# Side-chain replacements in a minibinder against a Xanthomonas TIR domain-containing protein

A tryptophan at the start of a helix, with a second tryptophan in the loop just before it, marked this site on a TIR domain-containing protein from Xanthomonas. The target sequence may represent one domain of that protein.

Target: MTKKRAFISFDYHHDEGAKTMLAGQAKLPDSPFDFKDNSVDEHLTGDWQEKVKRRMDNVDVVIVLCGQHTHTAMGVAAELRIAKEKNKPYFLLAAYSDKTCTKPTSASETDKLYNWTWDNLKILIGGGR

Starting 83-residue minibinder: SDEFFEAFLRQDFSESEAEFLRQMYIVRKAIEDGSDKKDAKKKFLKAMREFDPGELLSIFERVKRTSETAKEVLMDYFEEIFQ

Predicted structure:
Amino acid sequence: MTKKRAFISFDYHHDEGAKTMLAGQAKLPDSPFDFKDNSVDEHLTGDWQEKVKRRMDNVDVVIVLCGQHTHTAMGVAAELRIAKEKNKPYFLLAAYSDKTCTKPTSASETDKLYNWTWDNLKILIGGGR
Amino acid sequence: SDEFFEAFLRQDFSESEAEFLRQMYIVRKAIEDGSDKKDAKKKFLKAMREFDPGELLSIFERVKRTSETAKEVLMDYFEEIFQ
Repeated sequence: MTKKRAFISFDYHHDEGAKTMLAGQAKLPDSPFDFKDNSVDEHLTGDWQEKVKRRMDNVDVVIVLCGQHTHTAMGVAAELRIAKEKNKPYFLLAAYSDKTCTKPTSASETDKLYNWTWDNLKILIGGGR
Repeated sequence: SDEFFEAFLRQDFSESEAEFLRQMYIVRKAIEDGSDKKDAKKKFLKAMREFDPGELLSIFERVKRTSETAKEVLMDYFEEIFQ
């Protein structure tokens, strides 16, 4: 399977460790996806959303890493909203198996929060929902 | 030191969790020593694959309960293995 290019949306202030783990897993030989420095570390300028839109044009899927505070992460909410507007495939992963994880405010009740397992990751990257 | 590392592993890690951390330490030592890391890296990847991705992150989060510095060091080691 050709690796899919992924945009990773995550709460920079709380979940940087989860993003690092996902990036490391992308480099495993059997990983279904590739990660190129497309993640947004900080939402600083008035044109940052336009930069996000352009980066999303260059990826195949958006991965939303959901941690304990993601419901308060305005940047993640905006990035998911942009993905929806552009009709980009996306999915939400629970970053922690032993903690309650939350969805960004732009997620709908039908947006499932998937456990972060190899089986789920392979299905989700492949387009299964 | 090795003594501190083994004392650290005694903190409520399962045998498979401790093996993952031990193999990561071995790869890191090979990198520091300039040794051939090829065999050590293969063993590390095998140990890593026993876990779902979310479980691996949980291991590092439990390290944080002991020391935020220890978690940061181990995450840096993890990241360096893949560079």

That tryptophan was the target's Trp118. Together with Trp116 and Thr117, it faced binder Asp52, Pro53 and Gly54, where a loop entered helix 4. Binder helices 4 and 5 lay against the target helix bearing Thr20, Met21 and Gln25, while helix 3 reached the target's Leu28 and Asp30.

All structures and effects on binding came from a structure prediction model and its assessment of the interface, not from measurements. Each variant was made from the best design so far, called the reference, and compared with it. Replacements were always in the binder.

## Leucine 45 to glutamate, arginine 49 to leucine, aspartate 52 to phenylalanine

This variant underperformed the starting design in silico. The original residues had packed on target Leu28, formed a salt bridge with Asp30 and hydrogen-bonded to the Trp118 backbone, respectively. The replacements seemed chemically ill suited to those roles, but no reliable pose showed which mattered.

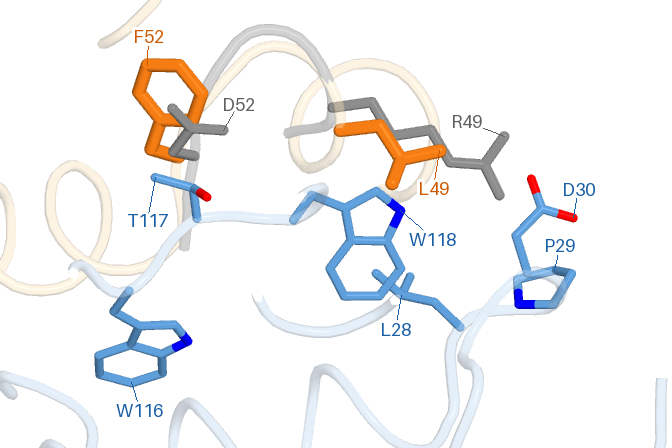
Arginine 49 to leucine and aspartate 52 to phenylalanine near target Asp30 and Trp118, with old side chains gray, new ones orange and target residues blue. Only one of the repeated predictions is pictured each time, with dashes for its possible hydrogen bonds; a bond that most other predictions lack is treated as absent in the text.

## Phenylalanine 51 to methionine, leucine 56 to valine, glutamate 79 to tyrosine

The combination was predicted to bind worse. Phe51 had grazed target Trp118, while Leu56 rested on target Met21 and Glu79 on Thr20. The shorter valine may have reached Met21 less well, although the binder could not be placed with confidence.

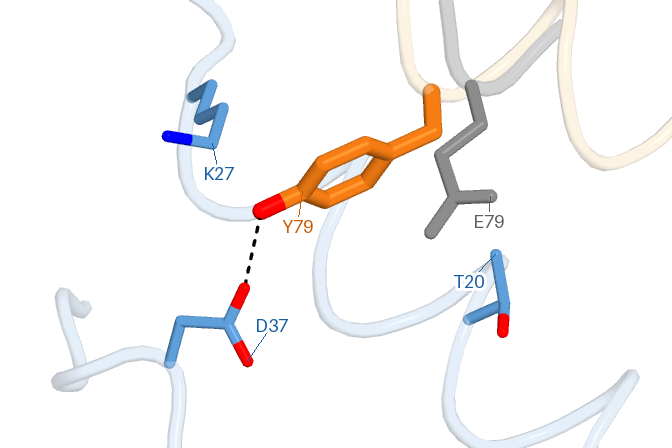
Glutamate 79 to tyrosine, with target Thr20, Lys27 and Asp37.

## Methionine 48 to glycine, proline 53 to serine, glutamate 55 to tryptophan

These replacements also underperformed in silico. Met48 had covered target Leu28, Pro53 had nestled among target Gln25, Trp116, Thr117 and Trp118, and Glu55 had only brushed Ser97. The new arrangement was uncertain, but glycine and serine offered less nonpolar surface for packing.

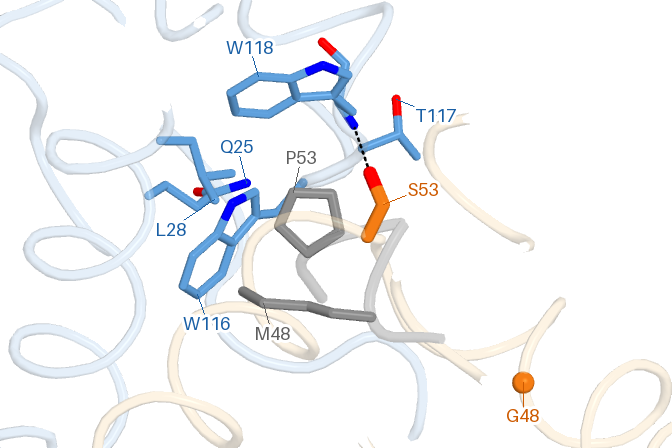
Proline 53 to serine and methionine 48 to glycine, with target Gln25, Leu28 and Trp118.

## Proline 53 to isoleucine, arginine 65 to asparagine, glutamate 79 to asparagine

Predicted binding was worse, and no dependable pose emerged. Arg65 had lacked a stable target contact, so the likelier causes were disturbed packing of Pro53 on the target's tryptophans or of Glu79 on its Thr20.

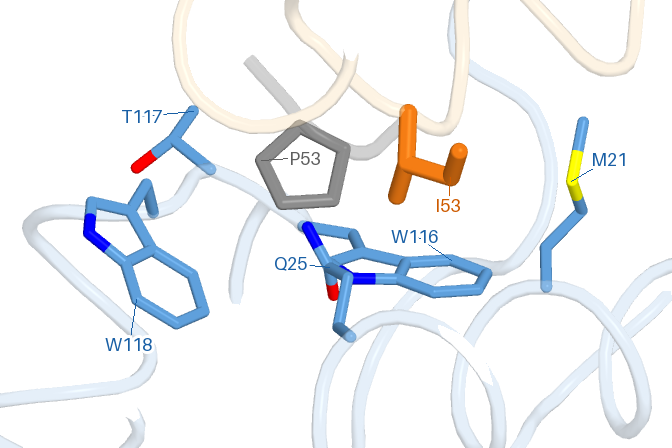
Proline 53 to isoleucine among target Gln25, Trp116 and Trp118.

## Aspartate 52 to glutamine

This replacement left predicted binding essentially unchanged and was not adopted. Like aspartate, glutamine packed on target Thr117 and hydrogen-bonded to the Trp118 backbone. The position therefore appeared not to need a negative charge.

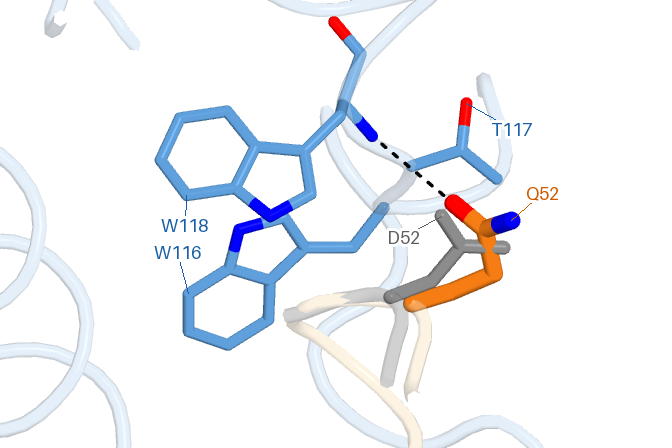
Aspartate 52 to glutamine beside target Thr117 and Trp118.

## Arginine 49 to lysine, leucine 56 to methionine, phenylalanine 60 to leucine

In silico, the variant was about level with the reference, which stayed in place. Lysine conserved the charge that had paired with target Asp30, and both positions that had touched target Met21 remained hydrophobic. The pose was too uncertain to confirm that these contacts survived.

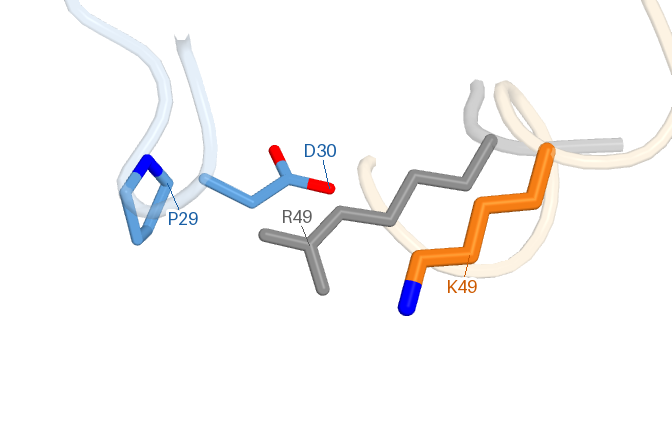
Arginine 49 to lysine, with target Pro29 and Asp30.

## Arginine 49 to leucine, aspartate 52 to glutamate

The pair made little difference to predicted binding and was not kept. Leu49 gave up the salt bridge to target Asp30 and only skimmed Leu28 and Trp118. Glu52 retained the hydrogen bond to the target's Trp118 backbone, and Pro53 gained a backbone hydrogen bond to Gln25. The salt bridge was apparently dispensable or compensated for.

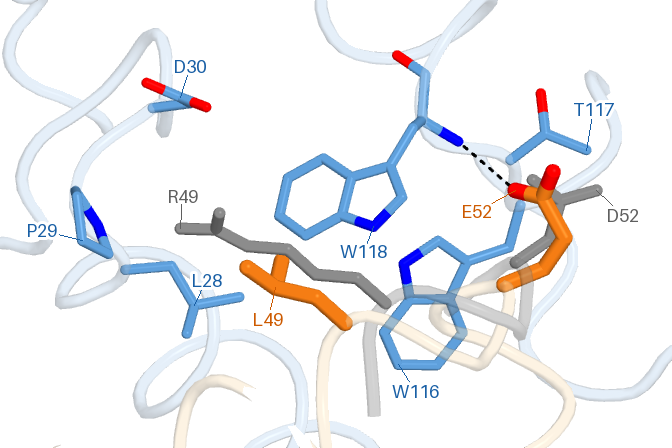
Arginine 49 to leucine and aspartate 52 to glutamate near target Leu28, Asp30 and Trp118.

## Arginine 49 to tyrosine, glycine 54 to isoleucine, glutamate 79 to histidine

This set was predicted to bind worse. Arg49 and Glu79 had contacted target Asp30 and Thr20, and Gly54 had made a backbone-to-backbone hydrogen bond with target Trp116. A branched side chain could have obstructed that close approach, though there was no trustworthy pose to check.

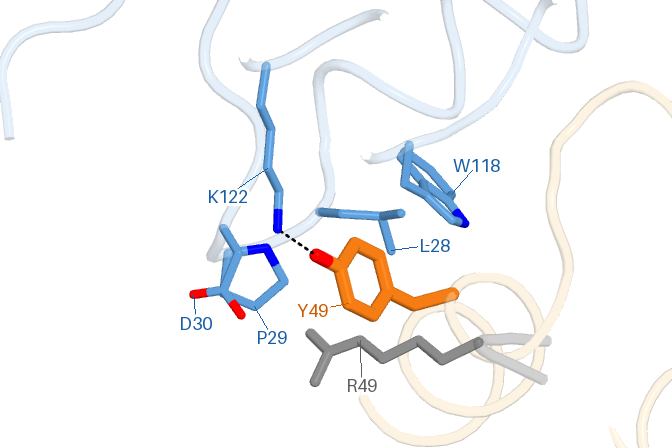
Arginine 49 to tyrosine, with target Asp30, Trp118 and Lys122.

## Arginine 49 to methionine, phenylalanine 51 to aspartate, phenylalanine 82 to tyrosine

The variant underperformed in silico, and its placement was unresolved. It removed the charge facing target Asp30, put an acid near Trp118 and added a hydroxyl to the ring that had lain on target Gly24, Lys27 and Leu28. Any of these could have contributed.

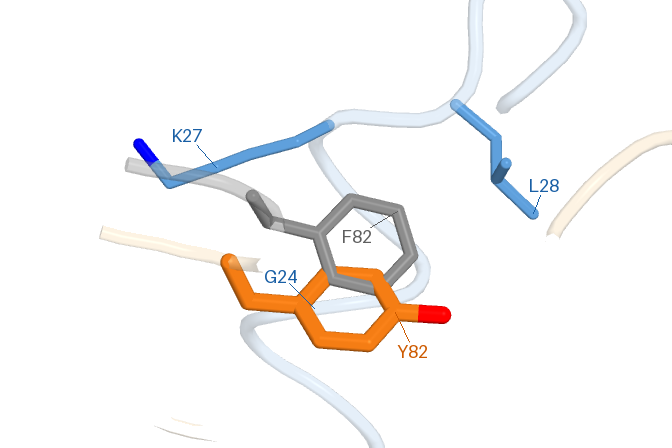
Phenylalanine 82 to tyrosine near target Gly24, Lys27 and Leu28, with the variant laid onto the earlier design's pose.

## Proline 53 to tyrosine

On its own, this replacement worsened predicted binding. Proline's compact ring had fitted between target Gln25 and the tryptophans, and its restricted backbone suited the start of a helix. Tyrosine was plausibly too bulky, although its contacts could not be established.

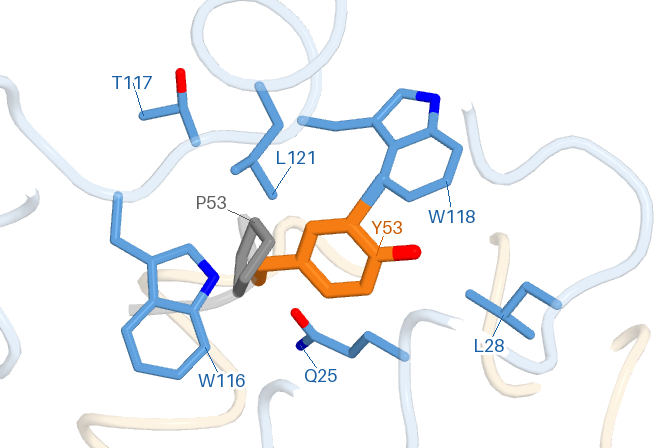
Proline 53 to tyrosine among target Gln25, Trp116, Trp118 and Leu121.

## Proline 53 to glutamate, glutamate 55 to tyrosine, serine 58 to isoleucine

Together these underperformed in silico, without a well-defined pose. Glu55 and Ser58 had made only glancing contact with target Ser97 and Asp98. Placing a charge in the largely nonpolar niche of Pro53 seemed the more probable cause.

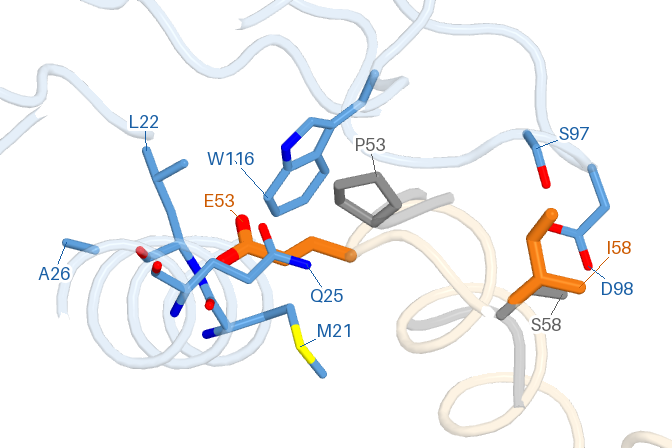
Proline 53 to glutamate and serine 58 to isoleucine, laid onto the earlier design's pose, with target Gln25, Ser97, Asp98 and Trp116.

## Arginine 49 to lysine, aspartate 52 to glutamine, phenylalanine 78 to tryptophan

This variant outperformed the starting design in silico and became the reference. Phe78 had packed on target Met21 and Gly24. Trp78 kept those contacts, extended onto Thr20 and hydrogen-bonded to its backbone, which an indole NH can do and a phenyl ring cannot. Nearby, binder Met75 gained packing on Met21.

Lys49 preserved the salt bridge to target Asp30 and also leaned on Trp118, while Gln52 kept aspartate's contacts. Both had appeared in neutral variants, which pointed to Trp78 without isolating it.

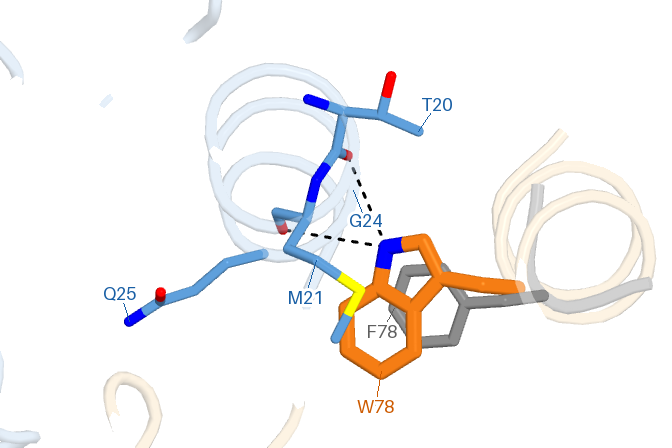
Phenylalanine 78 to tryptophan against target Thr20, Met21, Gly24 and Gln25.

## Leucine 45 to tyrosine

With this single replacement the design was predicted to bind far better, and it became the reference. In the preceding reference, Leu45 had scarcely reached target Leu28. Tyrosine lay against both Leu28 and Pro29, suggesting that a longer, flat side chain covered this nonpolar stretch of loop more fully. The gain came even though binder Leu57 lost contact with target Tyr96.

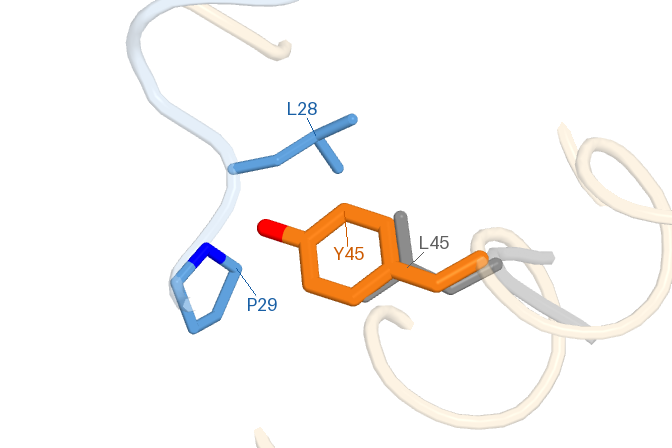
Leucine 45 to tyrosine beside target Leu28 and Pro29.

## Proline 53 to threonine, leucine 56 to tyrosine

The pair underperformed by a wide margin in silico. Thr53 hydrogen-bonded to target Trp116 and touched Gln25, but lacked proline's packing on Thr117 and Trp118. Tyr56 stayed on target Met21. Binder Met48, Phe51 and Gln52 all lost interactions with Trp118, and new contacts with target Lys27, Tyr96 and Asp98 evidently did not compensate. Holding Trp118 seemed to matter more than adding hydrogen bonds elsewhere.

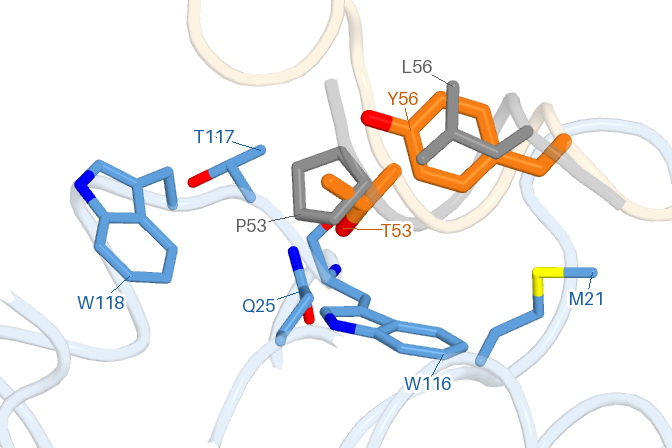
Proline 53 to threonine and leucine 56 to tyrosine, with target Met21, Trp116 and Trp118.

## Phenylalanine 51 to valine, leucine 56 to glutamine

Better binding was predicted, and both replacements were carried forward. Gln56 traded leucine's packing on target Met21 for a hydrogen bond to Gln25, giving that amide a polar partner. Val51 kept the backbone hydrogen bond to target Trp118, which needed no aromatic ring on the binder.

Binder Met48, Pro53 and Glu55 gained contacts with target Gln25, Leu121 and Ser97, respectively, while some packing on Trp118, Gly17 and Leu28 disappeared. Neither replacement was tested alone.

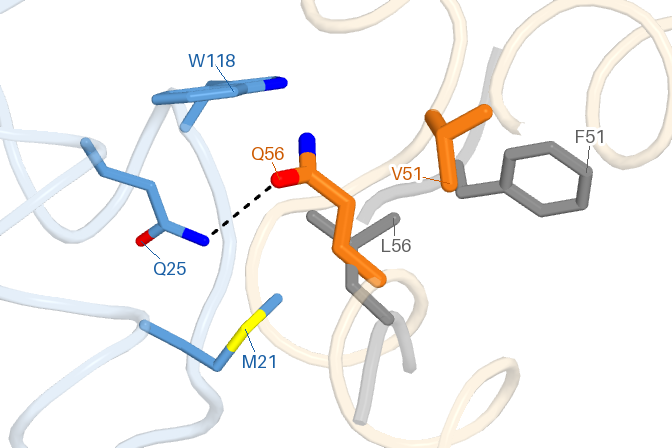
Leucine 56 to glutamine and phenylalanine 51 to valine, with target Met21, Gln25 and Trp118.

## Proline 53 to leucine

Leucine underperformed proline in silico. Pro53 had engaged target Gln25, Trp116, Thr117, Trp118 and Leu121, whereas Leu53 touched only Trp116. Binder Val51 and Gln52 also lost their hydrogen bonds to Trp118. Hydrophobicity alone was apparently insufficient, and proline's shape probably helped position the preceding loop.

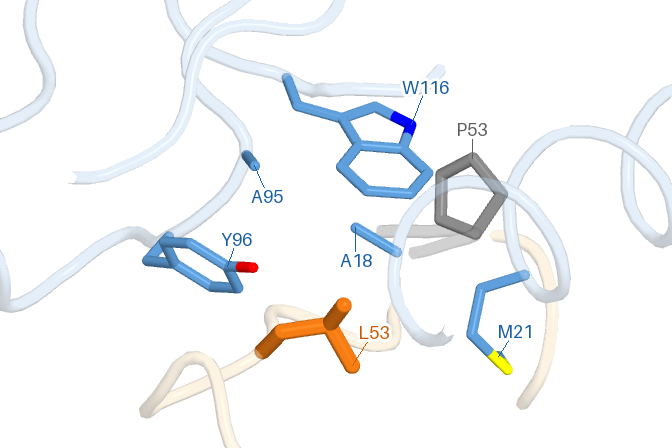
Proline 53 to leucine near target Met21, Tyr96 and Trp116, with the old binder laid onto the new pose.

## Proline 53 to aspartate, glutamate 79 to aspartate

This variant was predicted to bind far worse and had no convincing pose. A carboxylate would presumably have been costly to bury where proline had met the target's tryptophans and Leu121. Shortening Glu79 may also have weakened its packing on target Thr20.

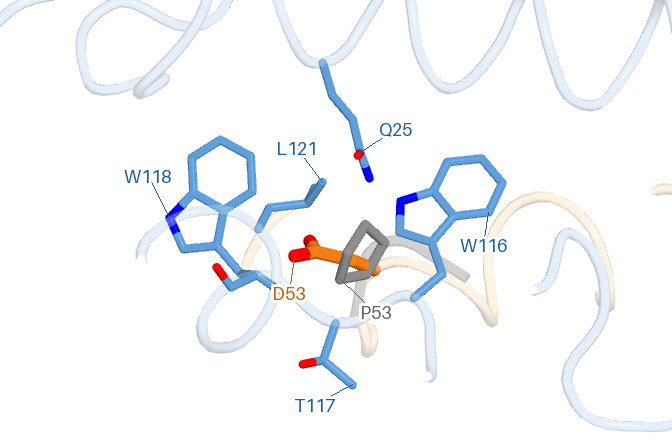
Proline 53 to aspartate among target Trp116, Trp118 and Leu121.

## Aspartate 12 to asparagine, serine 58 to lysine, glutamate 68 to proline

These replacements outperformed the reference in silico and were all kept. Ser58 had made no consistent contact, but the longer lysine hydrogen-bonded to target Ser97. Binder positions 12 and 68 had no steady target partner before or after. Removing their negative charges or stiffening the loop with Pro68 might also have helped, so lysine could not take sole credit.

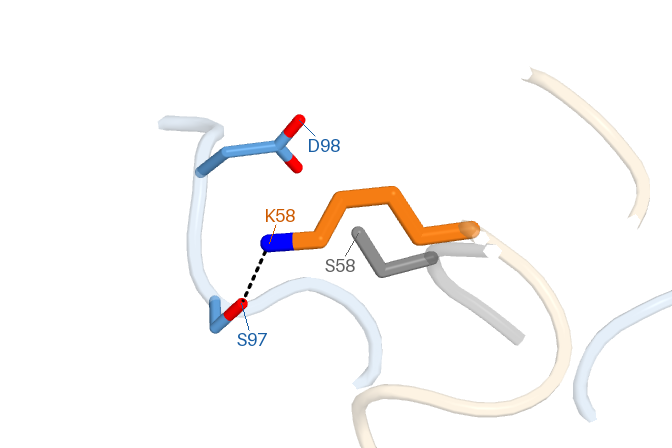
Serine 58 to lysine beside target Ser97 and Asp98.

## Glutamine 11 to isoleucine, lysine 41 to valine, leucine 57 to asparagine

Worse binding was predicted for this combination. Asn57 kept leucine's contacts with target Ala18 and Met21, reached Trp116 and hydrogen-bonded to the Ala95 backbone. However, binder Lys58 exchanged its bond to Ser97 for packing on Asp98, and Lys49 lost a backbone hydrogen bond to Trp118. An amide may have suited these nonpolar neighbors poorly, though binder positions 11 and 41, which lacked stable target contacts, could have acted indirectly.

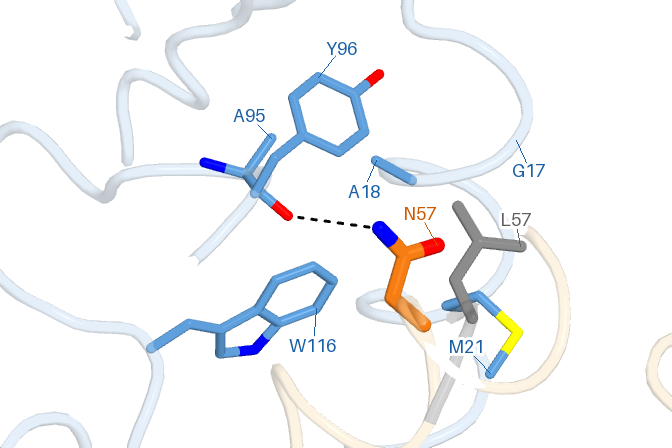
Leucine 57 to asparagine, with target Ala18, Met21, Ala95 and Trp116.

## The final design and what the predictions favored

The best design carried Asn12, Tyr45, Lys49, Val51, Gln52, Gln56, Lys58, Pro68 and Trp78. It was predicted to bind far better than the starting design, with a confidently modelled interface.

Final sequence: SDEFFEAFLRQNFSESEAEFLRQMYIVRKAIEDGSDKKDAKKKFYKAMKEVQPGEQLKIFERVKRTSPTAKEVLMDYWEEIFQ

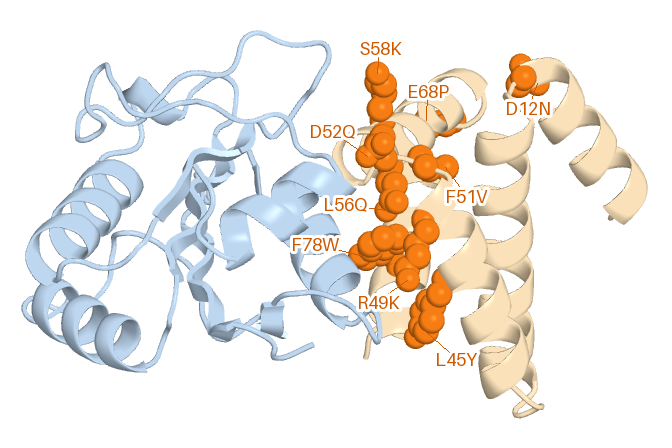
The final complex, with the target pale blue, the binder pale orange and side chains that differ from the start as orange spheres.

The predictions favored a binder that held the target's Trp116 to Trp118 segment closely. Pro53 supplied compact, rigid packing, flanked by backbone hydrogen bonds from Val51 and Gly54 and by a polar side chain at 52, where aspartate, glutamate and glutamine all appeared acceptable.

Around this center they favored large aromatics, most clearly Tyr45 over target Leu28 and Pro29, and probably Trp78 along Thr20 to Gln25. Hydrophobic binder residues Leu57, Phe60 and Met75 surrounded target Met21, with Met48 and Phe82 packing farther along. Gln56, Lys58 and Lys49 provided polar partners for target Gln25, Ser97 and Asp30, although each was tested only in combination.

The main thing to avoid was replacing Pro53: every variant that did so underperformed in silico, including the single replacements with tyrosine and leucine. Weaker evidence, from combined replacements, argued against an acid at 45, glycine at 48, bulk at 54 and a polar side chain at 57.